Designing a minibinder against biphenyl 2,3-dioxygenase

This site poses a problem of mixed chemistry. It is built from loops in which leucine, isoleucine and proline lie near histidines, an aspartate and backbone groups. A binder must cover the greasy surface without stranding polar groups that would otherwise bond to water.

Target sequence: MSQTPVAKKSEIAPGTTRKVTLGNTDVLLCNVEGEIYAIEDVCTHDGGELDQGELEGERIMCPRHGAYFDVRTGAALTLPAILPVPSYEVRIEGDDIYVKV

Starting binder, 78 residues in three helices: SVDEESLRRALEAADRIQALLQSGDYEKQLEALDELIEKIEEFLEENTDPYDEDVIYWREMFDVYRTGRKELIRAIAQ

Predicted structure:
């Protein structure tokens, strides 16, 4: 787990995302109907940033070519993405979000 | 306009790998990706108008999928 909270759950509205940086890793926190998931903030097909895309339910769209990823697992759901993005363990303690990178 | 048969073949190859995305079968994904790249090459050989939107799209996708192929091979080797 991260040593300190990376964000407050209450500050990430359902259906929205928040980018946080942990060391050398950019992490996208995704609020799916009250559940927080964490994936690396990188599109595996072009290296773009997923935080510039829209969260649609449990999937995030890379804005450059419209590739979708499952935010719960990091799985690539549509072309041109093929490989998954890394996903990370999340723990919630009260309003504090902790992530293991 | 573009040659409809070569476009259809590229789209069908894309559909095949699309169906494999959540399979976890990287070897089958690589086979389907190689077929897709081949069909894109055939499409681009048949259709050369630089202002056609399909030609512009598949030229860009050719580069994207070749890069993705390298990453998939690297993932298989892991």
């Amino acid at each position: 787990m991260s040593q300190t909270p990376v964000a407050k759950k209450s500050e990430i509205a359902p259906g929205t995302t928040r980018k946080v940086t942990l060391g050398n890793t950019d992490v996208l926190l995704c609020n799916v109907e009250g559940e927080i998931y964490a994936i690396e903030d990188v599109c595996t097909h072009d290296g773009g940033e997923l935080d510039q895309g829209e969260l649609e339910g449990e999937r995030i769209m890379c804005p450059r070519h419209g590739a979708y990823f499952d935010v719960r697992t990091g799985a690539a759901l549509t072309l041109p993405a093929i490989l998954p993005v890394p996903s990370y363990e999340v723990r919630i303690e009260g309003d504090d979000i902790y992530v293991k990178v | 306009s573009v040659d409809e048969e070569s476009l259809r073949r590229a789209l069908e190859a894309a559909d095949r790998i699309q169906a494999l995305l959540q399979s976890g079968d990287y070897e089958k994904q690589l086979e389907a990706l190689d077929e897709l790249i081949e069909k894109i090459e055939e499409f681009l050989e048949e259709n050369t108008d630089p202002y056609d939107e399909d030609v512009i799209y598949w030229r860009e996708m050719f580069d994207v999928y070749r890069t993705g192929r390298k990453e998939l091979i690297r993932a298989i080797a892991q």

All structures and outcomes here are computed predictions, and none comes from an experiment. Each mutant is made from the best design so far, called the baseline, and compared with it. Changes are always in the binder.

Mutant 1. Q: Binder I17 packs on target L79 and I82, and binder E60 hydrogen-bonds to target H65. Does I17A/E60K give the target a stronger partner than the baseline? A: No, a far weaker one is predicted, with no reliable placement on the target. Alanine probably leaves nonpolar surface uncovered, though the charge reversal may also matter.

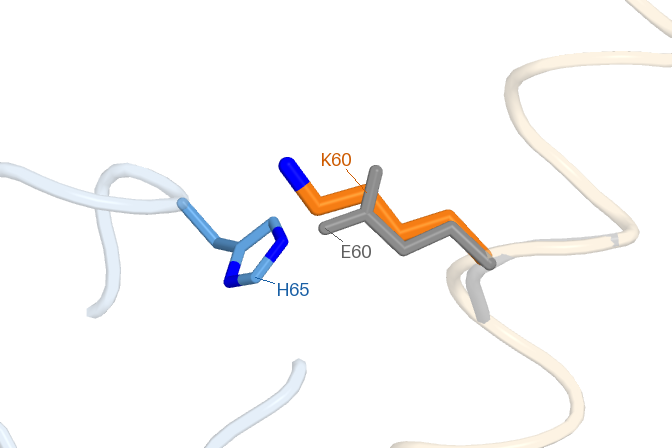
E60K near target H65, overlaid on the earlier pose, with the old side chain gray, the new one orange and target residues blue. Each close-up shows one of several predicted models, with close polar atoms joined by dashes; the discussion ignores those that don't recur across predictions.

Mutant 2. Q: Binder A14 grazes target L79, and binder L33 rests on target I82. What happens to binding in the A14S/L33H variant? A: It likely falls sharply, and no convincing complex forms. A polar histidine may be a poor neighbor for isoleucine, but serine's share is unknown.

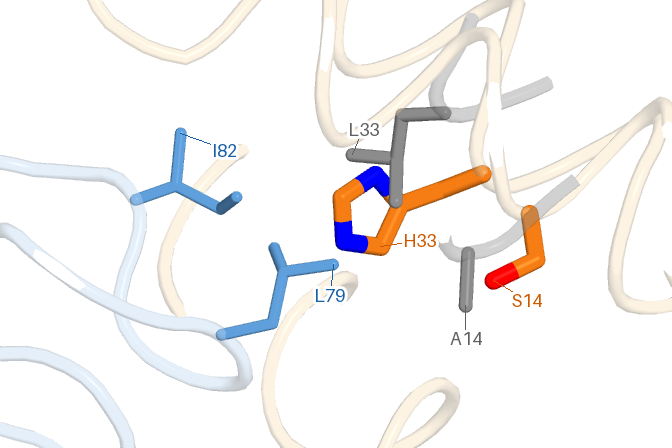
A14S/L33H with target L79 and I82.

Mutant 3. Q: Binder L21 lies against target L77, T78, L79 and I82, while binder Q29 meets target I82 and binder E60 bonds to target H65. Would you expect L21F/Q29M/E60D to help engagement? A: No, it should hinder it severely, and the pose is uncertain. These changes look conservative, yet a rigid ring may not fit where leucine does.

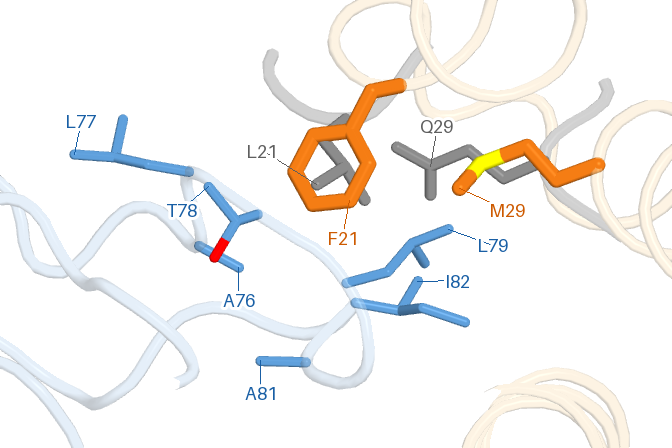
L21F/Q29M beside the target loop from A76 to I82.

Mutant 4. Q: Binder A14 sits at the edge of target L79, and binder L21 nestles into the same loop. Does A14M/L21K make a stronger partner? A: No, a much weaker one is predicted, without a dependable pose. Burying lysine's charge against nonpolar side chains is a plausible cost.

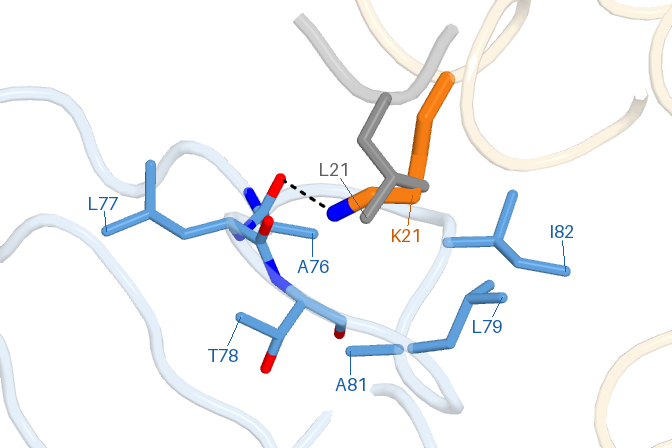
L21K with target L77, T78, L79 and I82.

Mutant 5. Q: Binder Q18 hydrogen-bonds to the backbone of target L77 and L79, binder L21 packs alongside, and binder L72 brushes target I82 and L83. What happens to binding with Q18W/L21W/L72Y? A: It likely drops steeply, and the binder finds no clear position. Three aromatic side chains may be too bulky here.

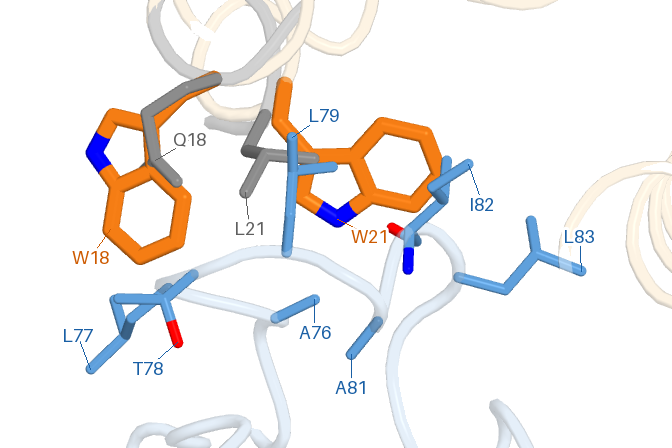
Q18W/L21W overlaid on the earlier pose, beside target A76 to L83.

Mutant 6. Q: Binder L21 and Q29 both touch target I82, and the leucine also covers target L77 to L79. Would you expect L21S/Q29V to help? A: No, it should hurt greatly, and no trustworthy pose emerges. Serine probably cannot replace leucine's nonpolar surface, although valine may contribute.

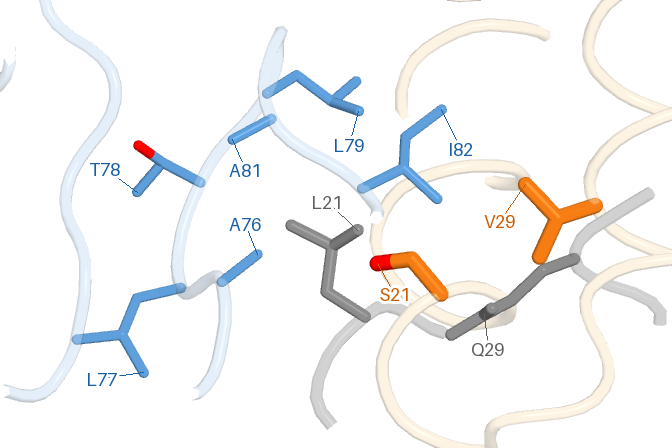
L21S/Q29V with target L77, T78, L79 and I82.

Mutant 7. Q: In the third helix, binder G68 has no steady contact and binder E71 skims target L83. Does G68S/E71K make a stronger partner? A: Yes, a stronger one is predicted, and it becomes the baseline. S68 hydrogen-bonds to the backbone of target P80, and K71 packs on target H45. That histidine also gains packing from binder T67 and a bond from the backbone of binder V64. Binder E60 lets go of target H65, and binder L21 of target L79. The new bonds plausibly outweigh these losses, but neither change is tested alone.

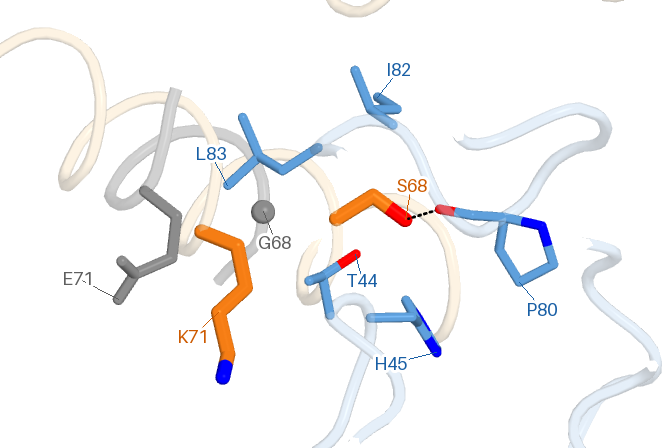
G68S/E71K with target T44, H45, P80, I82 and L83.

Mutant 8. Q: Binder A14 lightly touches target L79, and binder A75 packs on target L83. What happens to binding with A14G/A75D? A: It likely plunges, leaving no credible pose. Glycine may loosen the helix, and aspartate would press a charge against leucine.

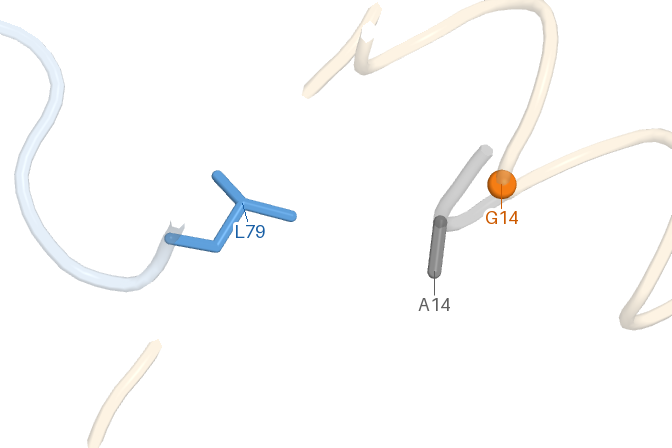
A14G overlaid on the earlier pose, near target L79.

Mutant 9. Q: Binder Q29 and L72 now both pack on target I82. Would you expect Q29N/L72F to help? A: No, engagement should suffer badly, and the placement is unresolved. A shorter amide and a larger ring could each spoil the fit around the isoleucine.

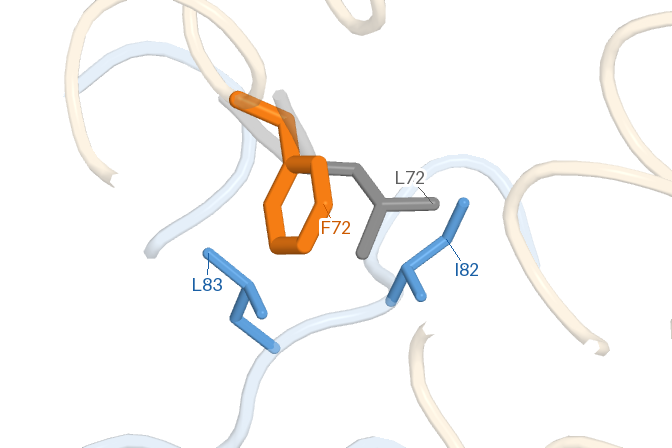
L72F overlaid on the earlier pose, near target I82 and L83.

Mutant 10. Q: Binder L21 contacts target L77, T78 and I82, binder K71 meets target H45, and binder A75 meets target L83. Does L21F/K71V/A75P make a stronger partner? A: No, the prediction is a far weaker one, with no settled pose. Proline may distort the third helix, and phenylalanine is again a suspect.

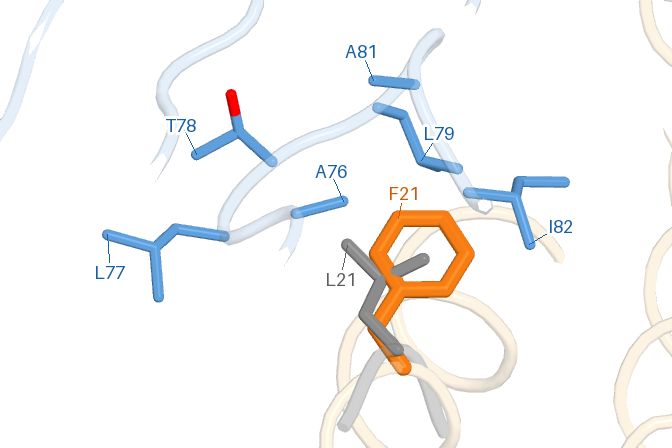
L21F overlaid on the earlier pose, beside target A76 to I82.

Mutant 11. Q: Binder L21 and L33 both lean on target I82, and binder Q22, in a loop, touches target A75. What happens to binding with L21F/Q22F/L33H? A: It likely declines steeply, and no firm arrangement appears. L21F and L33H have both featured in earlier losses, so Q22F cannot be judged.

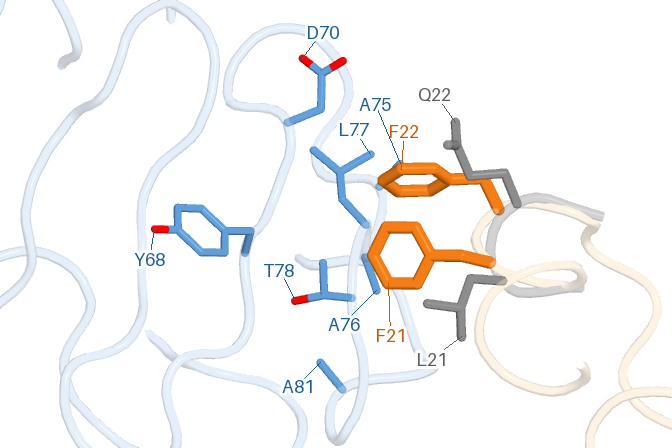
L21F/Q22F overlaid on the earlier pose, with target residues including A75, L77 and T78.

Mutant 12. Q: Binder Q18 bonds to the backbone of target L77 and L79, while binder L21 packs on target L77, T78 and I82. Would you expect Q18V/L21I to help? A: No, it should hinder engagement greatly. V18 packs on target L79 without the bonds, I21 shifts to target A76, T78 and L79, and binder Q22 leaves target A75. Since I21 no longer reaches target I82, branching may matter even between isomers.

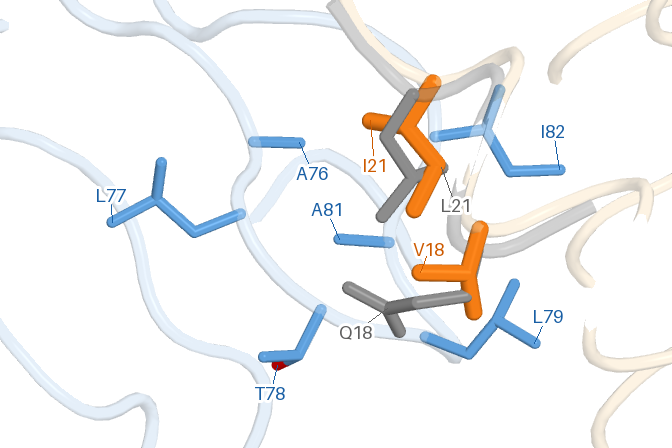
Q18V/L21I beside the target loop from A76 to I82.

Mutant 13. Q: Binder Q18 bonds to the target's backbone at L77 and L79, and binder Q22 rests on target A75. Does Q18L/Q22I make a stronger partner? A: No, a much weaker one is predicted. L18 packs on target T78 and L79, and I22 has no lasting contact. Leucine may shield backbone groups from water without bonding to them, though the lost loop contact could also count.

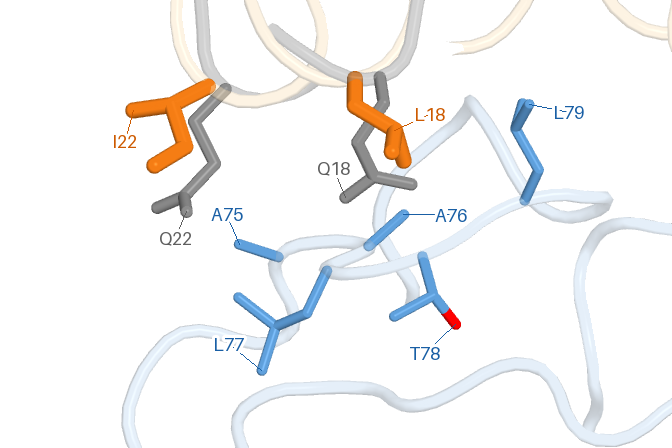
Q18L/Q22I with target A75 to L79.

Mutant 14. Q: Binder V64 packs on target H45, H65 and P80 and bonds to that first histidine through its backbone, while binder L72 meets target I82. What happens to binding with V64L/L72Y? A: It likely falls a long way, with no believable pose. Both side chains grow, which suggests crowding.

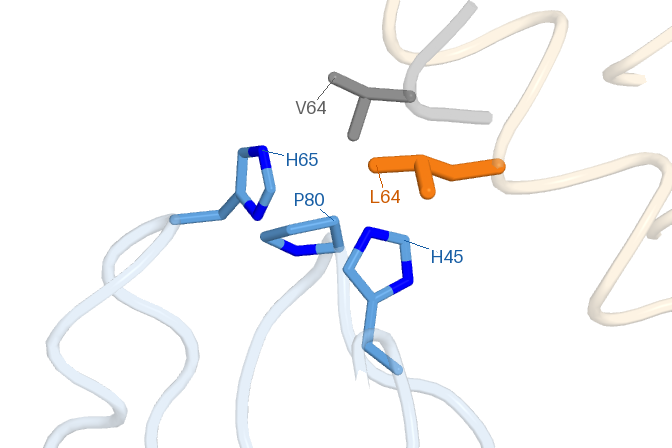
V64L among target H45, H65 and P80.

Mutant 15. Q: Binder Y65 covers target L79 and P80, and binder K71 lies on target H45. Would you expect Y65L/K71Q to help? A: No, it should hinder engagement. Q71 adds bonds to the backbone of target T44 and H45, and binder S68 gains packing on target I82. However, L65 keeps only target P80, and binder Q18 loses its bond to target L79. Poorer coverage of that leucine may outweigh the gains.

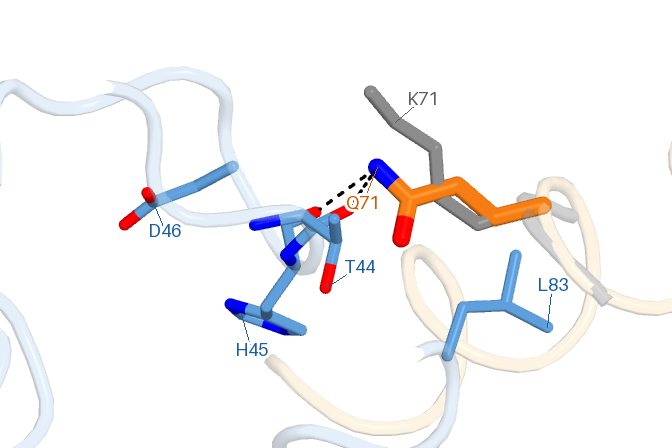
K71Q with target T44, H45, D46 and L83.

Mutant 16. Q: In the second helix, binder Y26 packs on target L83 and binder L33 on target I82. Does Y26L/L33I make a stronger partner? A: Yes, a stronger one is predicted, and both changes enter the baseline. I33 keeps a nonpolar contact with target I82, while L26 only grazes target L83. The contacts do not explain the gain.

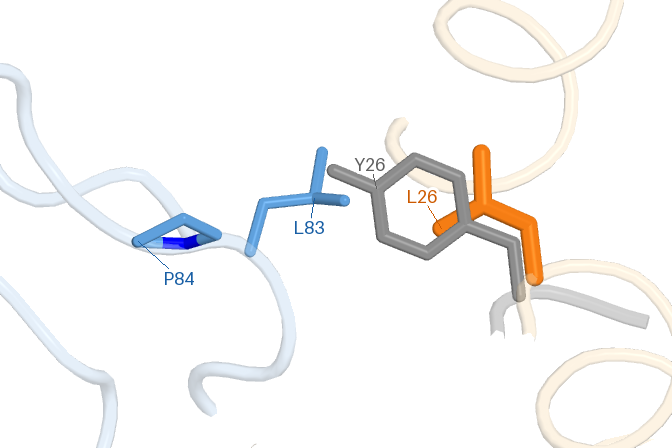
Y26L near target L83 and P84.

Mutant 17. Q: Binder A14 skims target L79, binder Q18 bonds to the backbone of target L77 and L79, and binder K71 packs on target H45. What happens to binding with A14T/Q18S/K71S? A: It likely goes up, and all three changes are kept. S71 hydrogen-bonds to the backbone of target T44 and H45, while T14 and S18 just brush target L79. Glutamine's bonds at 18 thus appear dispensable with a small polar replacement. S71 may help, but Q71 bonds to the same residues in a losing mutant, so the credit remains uncertain.

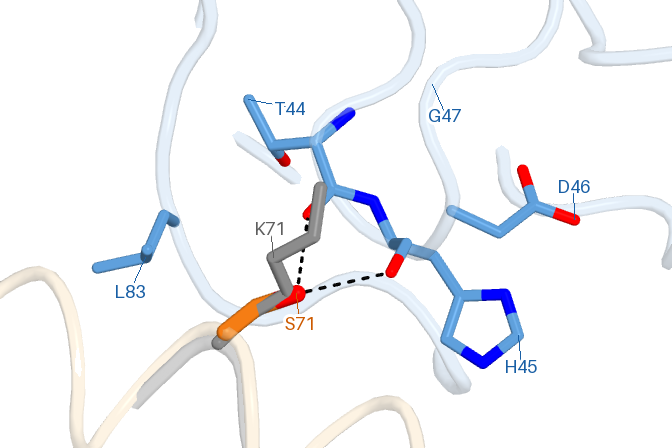
K71S with target T44, H45, D46, G47 and L83.

The best design overall is this last mutant, carrying A14T/Q18S/Y26L/L33I/G68S/E71S. It has a confidently modelled interface and is predicted to bind far better than the start.

Final sequence: SVDEESLRRALEATDRISALLQSGDLEKQLEAIDELIEKIEEFLEENTDPYDEDVIYWREMFDVYRTSRKSLIRAIAQ

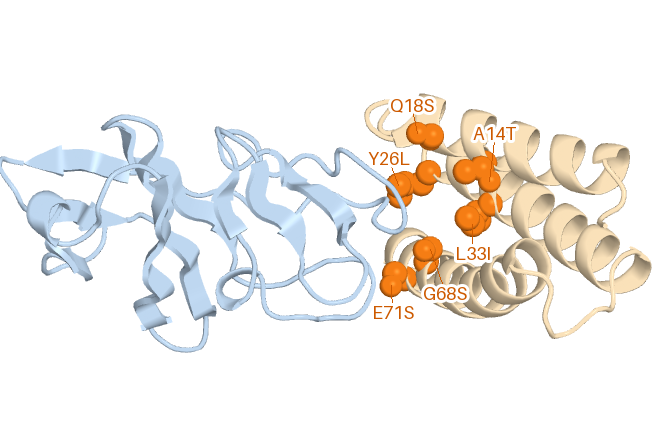
The whole final complex, with the target pale blue, the binder pale orange and side chains that differ from the start as orange spheres.

What does this target want? The predictions favor close, mostly aliphatic packing around target I82, supplied by binder I17, L21, I33 and L72 together with Q29. They also favor keeping binder Y65 over target L79 and P80, a compact V64 on target P80, and a small nonpolar residue at binder 75 against target L83. At the rim, binder Q22 touches target A75.

On the polar side, they favor small hydroxyl side chains along the third helix. Binder S68 bonds to target H45 and the P80 backbone, binder S71 bonds to the backbone of target T44 and H45, and binder T67 packs on target H45 and D46.

The predictions disfavor replacing binder L21, placing aromatics at binder 72 or greasy residues at binder 18, and pushing charges or histidine against the nonpolar loop. Every mutant combines changes, so each preference is an inference.